Client: My target is a DinB-like domain-containing protein from Pedobacter, possibly just one domain of it. Where does the binder sit?

Target sequence: MIDFANELRKAYNTDAWHGNNVSTVIASVKVAQAFARPISDAHSIAELVLHLSSWTEEVISRLSGNLPKEPRNGGWPVPFNETEEYWKAIVTEFSQVNEDLLILVKQFSEYQWRAKLFTGPIPTALLSHFELLNGLIQHHAYHAGQIALLSKFKNHE

Starting binder, 67 residues: DITKETFEEALEIYLSDDLSDENFNDNYDFLARYIELLREMGYFSDEEADELREKLEEYREEREARQ

The two are predicted to dock like this:
């Protein structure tokens, strides 16, 4: 069976053959850059990281036996302010929620990995535990690409 | 796709003995609503919905008997 904990780490904080993980991309991001919206119809880096943390928390809840719901903090949490202290808190939360997820998924048996879960608030489809986690891994990689691209813009301040 | 059988299999996850009383009760209530929604949408017959509601009650009764 694929080592899904290792696959999560590749998207979250270790190297992968296809590109950089989220943690590596955000490590060089400065506070002014994090909250800037250089593309008017796109989210900031901070909003993307909050989005990732919010959905990671919901996936933890689902893998823990809770029925699907909207993420507790919303799918797209709005930054409360644009301080360096808050940016550091956003980065710390992303790391903490992914470490919590790793602890959880390392406990899964092969049977649990294959067991089916509801995928959303309309319960017409099921996904295995590993399909749900794999979707989150892909989601991390998708947004890491967006963050990397946004990080190329010059800061205004 | 959801079937009576796959819904029943999912109950082992959502009505697990490992859940707190609060989480078990919340899940029970949502699952009861899910059965009705799926019946209305045509995924379950009235008979299948009745059988699933009975199965839910069995989980609750078994949990209460262990307390």
């Amino acid at each position: 069976m694929i080592d899904f904990a290792n696959e999560l780490r590749k998207a979250y904080n270790t190297d992968a053959w296809h590109g950089n993980n989220v943690s590596t991309v955000i490590a060089s991001v400065k506070v002014a850059q994090a909250f800037a919206r250089p593309i008017s119809d796109a989210h900031s880096i901070a909003e993307l990281v909050l989005h990732l943390s919010s959905w990671t928390e919901e996936v933890i809840s689902r893998l823990s036996g809770n029925l699907p719901k909207e993420p507790r903090n919303g799918g797209w949490p709005v930054p409360f302010n644009e301080t360096e202290e808050y940016w550091k808190a956003i980065v710390t939360e992303f790391s903490q929620v992914n470490e919590d997820l790793l602890i959880l998924v390392k406990q899964f048996s092969e049977y649990q990995w294959r067991a089916k879960l509801f995928t959303g608030p309309i319960p017409t489809a099921l996904l295995s535990h590993f399909e749900l986690l794999n979707g989150l891994i892909q989601h991390h990689a998708y947004h890491a690409g967006q963050i990397a691209l946004l990080s190329k813009f010059k800061n205004h301040e | 796709d959801i079937t009576k059988e796959t819904f029943e299999e999912a109950l082992e996850i959502y009505l697990s003995d490992d859940l707190s009383d609060e989480n078990f009760n919340d899940n029970y209530d949502f699952l009861a609503r899910y059965i009705e929604l799926l019946r209305e949408m045509g995924y379950f017959s009235d008979e299948e919905a009745d059988e699933l509601r009975e199965k839910l009650e069995e989980y609750r009764e078994e949990r209460e008997a262990r307390q």

Consultant: Its first two helices and nearby loops cover a largely nonpolar patch, including the target's Leu67, Phe118 and the loop bearing Pro123 and Thr124. Every structure and outcome here is computed, with no experimental measurement behind it.

Client: The first round is Phe7Ile. The binder's Phe7, in helix 1, rests against the target's Phe118. What is the expected effect on binding?

Consultant: It is expected to diminish greatly, and no reliable complex emerges. A shorter, branched side chain probably cannot replace the contact between two rings.

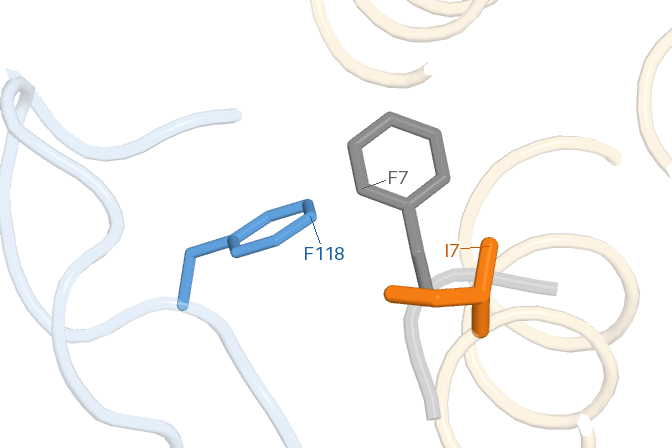
Phe7Ile beside the target's Phe118, with the old side chain gray, the new one orange and target residues blue. Throughout, dashed lines are the polar contacts of just the one model drawn; some don't hold up in repeat predictions, and the text doesn't count them.

Client: Glu12, in the same helix, hydrogen-bonds to the target's Tyr111. What does Glu12Trp do?

Consultant: Nothing notable; predicted binding holds steady, so the parent, our best design so far, stays. Trp12 lies against Tyr111, trading a hydrogen bond for packing.

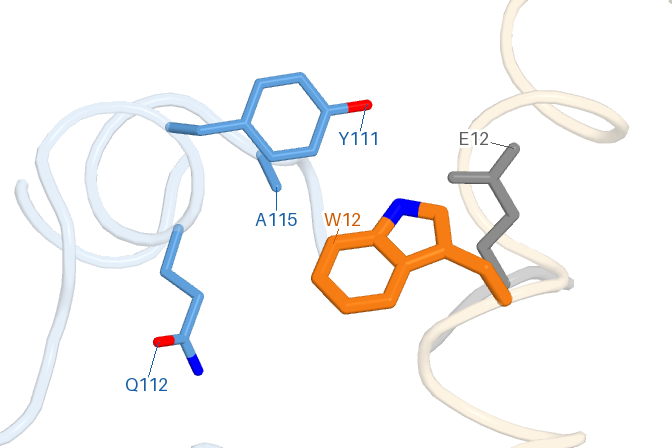
Glu12Trp with the target's Tyr111, Gln112 and Ala115.

Client: Is Glu12Ser, at that same Tyr111 contact, worth pursuing?

Consultant: Not for binding, which is predicted to be about unchanged. Ser12 makes no lasting target contact, suggesting that this position contributes little.

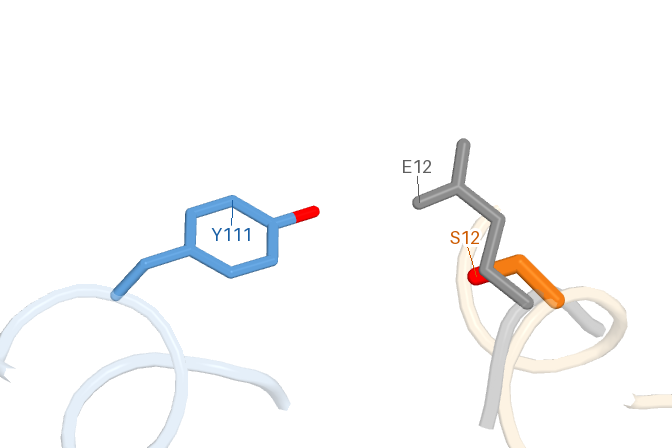
Glu12Ser near the target's Tyr111.

Client: Ile2, in the opening loop, touches the target's Thr124 and Leu126 and forms a backbone-to-backbone hydrogen bond with Thr124. Which way does affinity move with Ile2Ala?

Consultant: Downward in the prediction, with no dependable pose. Alanine can still make backbone bonds, so lost nonpolar bulk is the likelier cause.

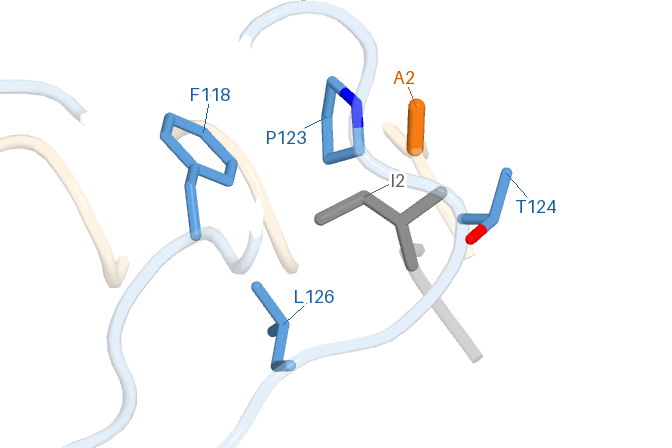
Ile2Ala with the target's Phe118, Pro123, Thr124 and Leu126.

Client: Asn27, in helix 2, hydrogen-bonds to the backbone of the target's Gly65 and touches its Leu67. Is binding preserved with Asn27Tyr?

Consultant: No, predicted binding is reduced, and the placement becomes uncertain. Tyrosine is probably too long to recreate the small amide's bond.

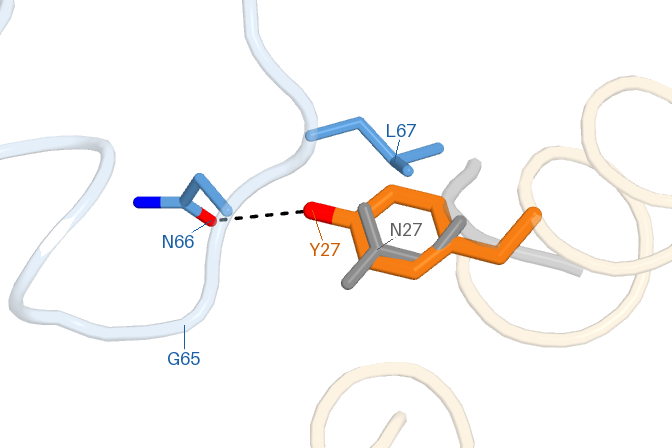
Asn27Tyr with the target's Gly65, Asn66 and Leu67.

Client: Glu64, in helix 3, has no steady target contact. What should I expect from Glu64Arg?

Consultant: No real effect on predicted binding. Arg64 makes no steady contact either, so the charge reversal is presumably too remote to matter.

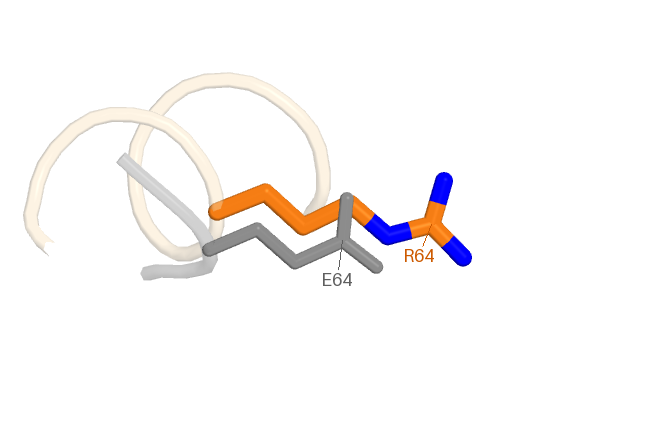
Glu64Arg, with no target residue near enough to draw.

Client: This round pairs Asn23Tyr with Leu38Val in helix 2. Asn23 grazes the target's Asn66, while Leu38 leans on its Pro123 and Thr124. What do they do?

Consultant: They sharply weaken predicted binding, leaving no trustworthy pose. Tyrosine might crowd the edge, or valine, a poorer helix former, might unsettle the helix; their effects cannot be separated.

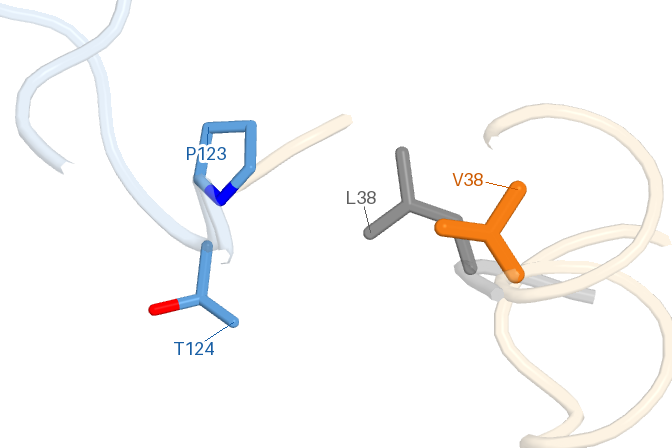
Leu38Val with the target's Pro123 and Thr124.

Client: Ile13, in helix 1, touches only the target's Ala115. Is Ile13Trp worth pursuing?

Consultant: Yes, it is predicted to bind better and becomes the parent. Trp13 spans the target's Gly65, Gln112, Ala115, Leu117 and His129. That broader coverage probably outweighs losing the binder's Glu12 hydrogen bond and its Tyr14 contact with the target's Asn66.

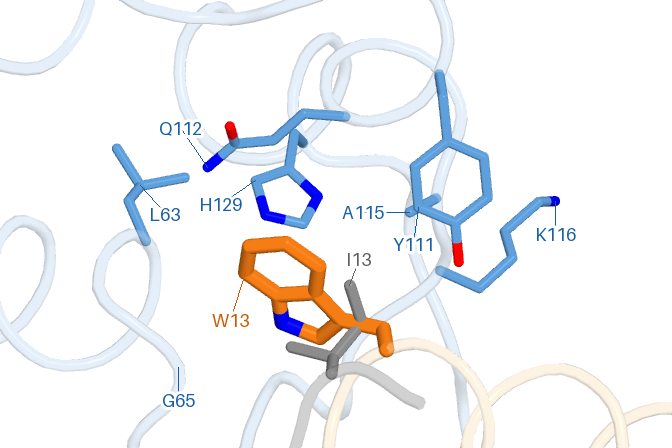
Ile13Trp with target residues including Gly65, Gln112, Ala115 and His129.

Client: Ala10, a turn earlier, meets the target's Phe118. Where does affinity go with Ala10Leu?

Consultant: Steeply downward in the prediction, without a convincing complex. The space probably fits a methyl group and little more.

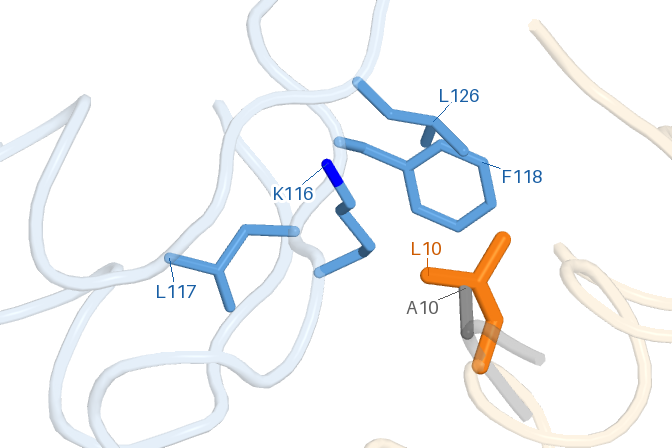
Ala10Leu with the target's Lys116, Leu117, Phe118 and Leu126.

Client: Tyr34, in helix 2, contacts the target's Leu67, Phe118 and Pro123. Does binding survive Tyr34Phe?

Consultant: No, predicted binding falls greatly, and the pose is unreliable. Only a hydroxyl is removed, and it has no evident hydrogen bond to the target, so the contacts don't explain this.

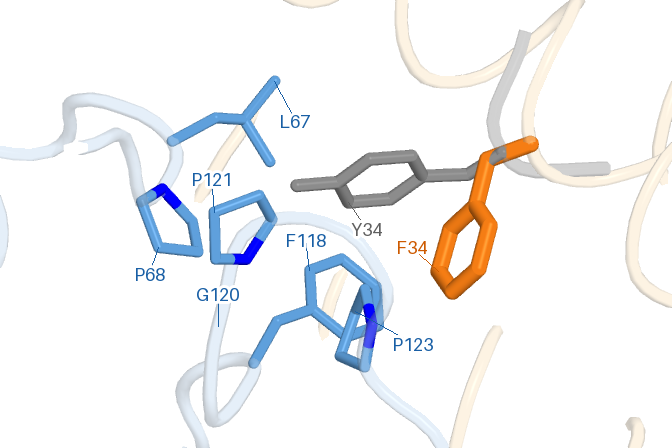
Tyr34Phe with target residues including Leu67, Phe118 and Pro123.

Client: Back to Phe7 and its contact with the target's Phe118: what is the expected effect of Phe7Met?

Consultant: Binding is expected to diminish greatly, again with no credible pose. Neither flexible methionine nor branched isoleucine substitutes, which suggests that the flat ring matters.

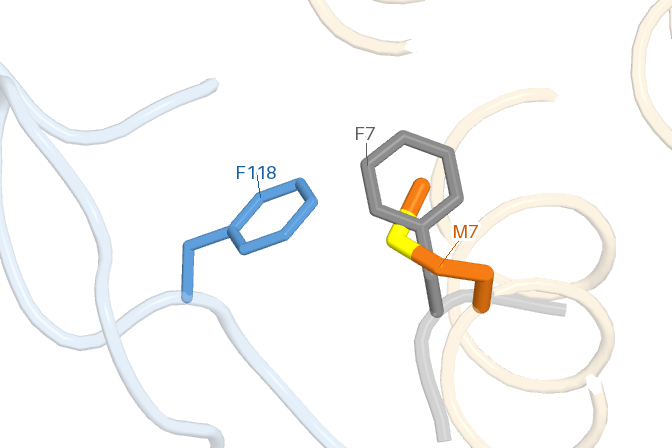
Phe7Met beside the target's Phe118.

Client: In helix 2, Phe30 touches the target's Leu67, and Leu37 its Pro123. What do Phe30Trp and Leu37Met do together?

Consultant: They strengthen predicted binding, and both enter the parent. Each keeps the same partner. Methionine may mould better around the proline, or tryptophan may cover more leucine, but neither can be credited alone.

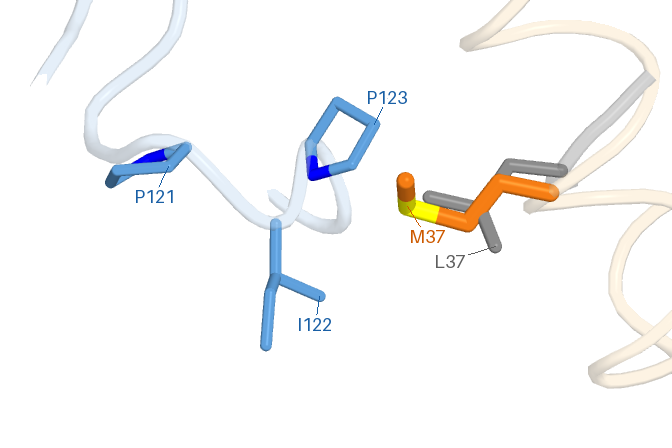
Leu37Met with the target's Pro121, Ile122 and Pro123.

Client: Trp30 now lies on the target's Leu67. Is Trp30Gln worth pursuing?

Consultant: Yes, it is predicted to bind better and is carried forward. Gln30 still touches Leu67, so a ring seems unnecessary. Its methylenes may supply the packing while its amide faces water, though the contacts don't establish why it improves.

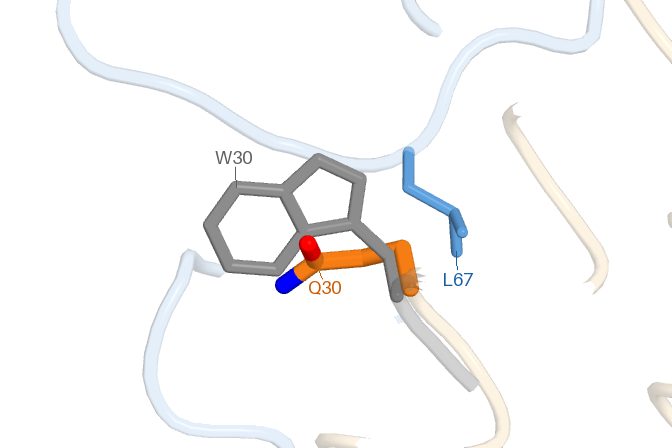
Trp30Gln beside the target's Leu67.

Client: Met37 sits against the target's Pro123. Which way does Met37Trp move affinity?

Consultant: Far downward in the prediction, with no settled pose. Leucine and methionine both fit here, so the rigid indole is probably too bulky beside that loop.

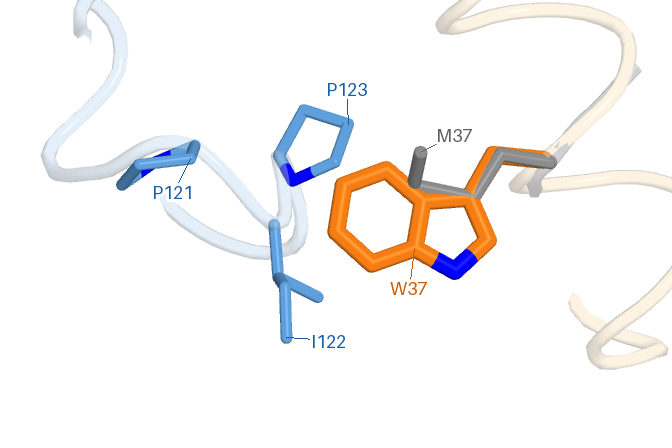
Met37Trp laid onto the parent's pose, with the target's Pro121, Ile122 and Pro123.

Client: Ile2 still holds the target's Thr124 and Leu126. Is binding preserved with Ile2Phe?

Consultant: Yes, essentially preserved in the prediction, and the parent stays. Phe2 touches the target's Phe118, Thr124, Ala125 and Leu126 but loses the backbone bond. Wider packing may compensate, consistent with a need for more bulk than alanine offers.

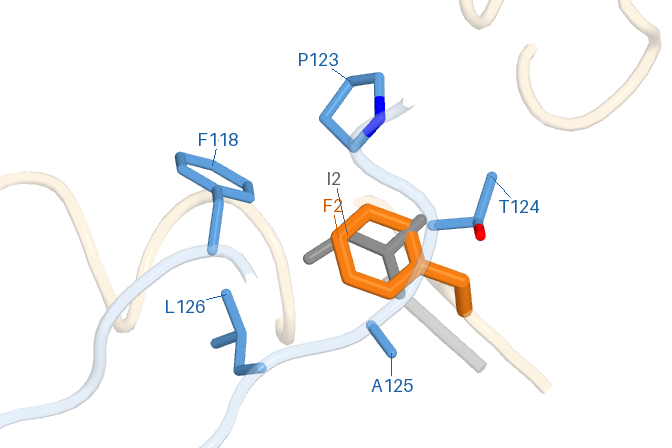
Ile2Phe with the target's Phe118, Pro123, Thr124, Ala125 and Leu126.

Client: Tyr14, in helix 1, contacts the target's Gly65, Leu67, Leu117 and Phe118, and hydrogen-bonds to the Phe118 backbone. What do you expect of Tyr14Phe?

Consultant: No appreciable effect on predicted binding, so Tyr14 remains. Phe14 keeps those neighbours without the hydrogen bond, suggesting that the ring does most of the work.

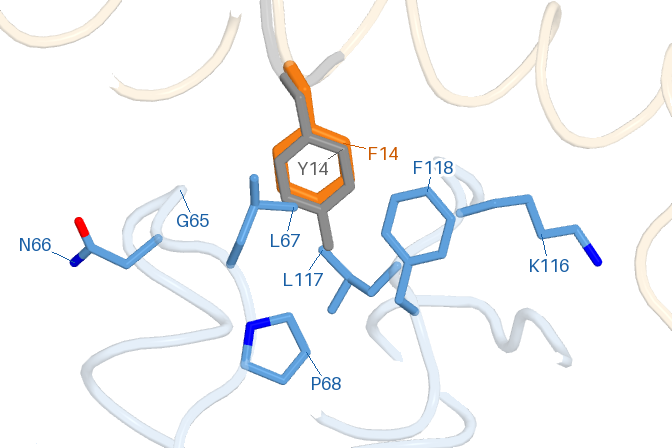
Tyr14Phe with target residues including Gly65, Leu67, Leu117 and Phe118.

Client: What does Leu38Glu do, where leucine meets the target's Pro123 and Thr124?

Consultant: Nothing notable; predicted binding holds, and the parent stands. Glu38 has no steady target contact, and the binder's Ile2 shifts from the target's Thr124 and Leu126 to its Phe118 and Pro123. Leucine's packing therefore looks dispensable, and losing it is a doubtful explanation for the earlier paired result.

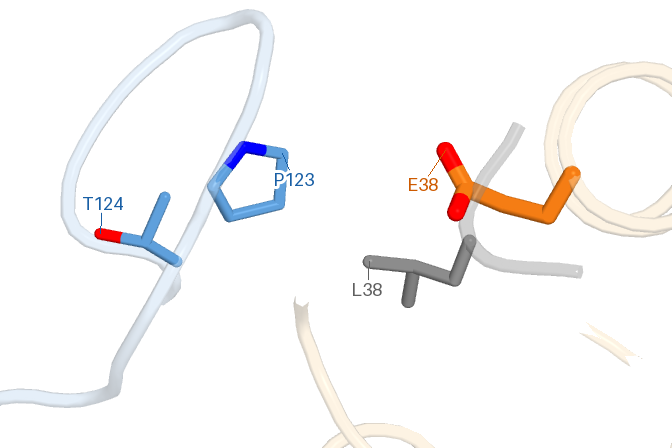
Leu38Glu with the target's Pro123 and Thr124.

Client: Tyr34 still touches the target's Leu67, Phe118 and Pro123. Is Tyr34Phe worth pursuing in the present parent?

Consultant: Yes, here it is predicted to bind better and is kept. Phe34 retains those partners and adds the target's Pro68, while the binder's Met37 gains the target's Ile122. This same change was heavily penalized before Gln30 and Met37 arrived. Those neighbours may let the ring settle differently, but the contacts don't fully explain the reversal.

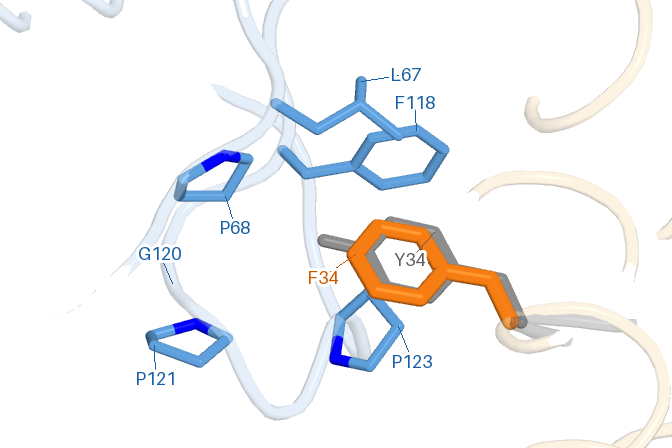
Tyr34Phe with target residues including Leu67, Pro68, Phe118 and Pro123.

Client: Which design is best overall?

Consultant: That one, carrying Ile13Trp, Phe30Gln, Tyr34Phe and Leu37Met. Its interface is modelled confidently, and it is predicted to bind far better than the start.

Final binder: DITKETFEEALEWYLSDDLSDENFNDNYDQLARFIEMLREMGYFSDEEADELREKLEEYREEREARQ

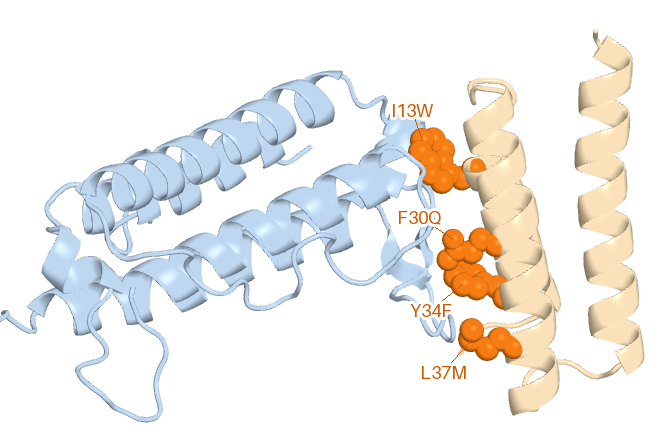
The final complex, with the target pale blue, the binder pale orange and side chains differing from the start as orange spheres.

Client: What does this target want from a binder?

Consultant: The predictions favor a close nonpolar fit around the target's Phe118 and Leu67, built from the binder's Phe7, a small Ala10, an aromatic ring at 14, Leu31 and a ring at 34. Phenylalanine is preferred at 34 only in the later setting with Gln30 and Met37.

Around that core, they favor Trp13 across the target's Gln112, Ala115 and His129, and a sizeable hydrophobic residue at binder position 2 near the target's Thr124 and Leu126. They also favor Asn27 bonding to the target's Gly65 backbone, Gln30 beside its Leu67, and flexible Met37 against its Ile122 and Pro123.

Binder positions 12, 38 and 64 look more forgiving, although Leu38Val paired with Asn23Tyr fares poorly. The predictions argue against removing the ring at 7, shrinking 2 to alanine, enlarging 10, or placing bulky aromatics at 27 or 37.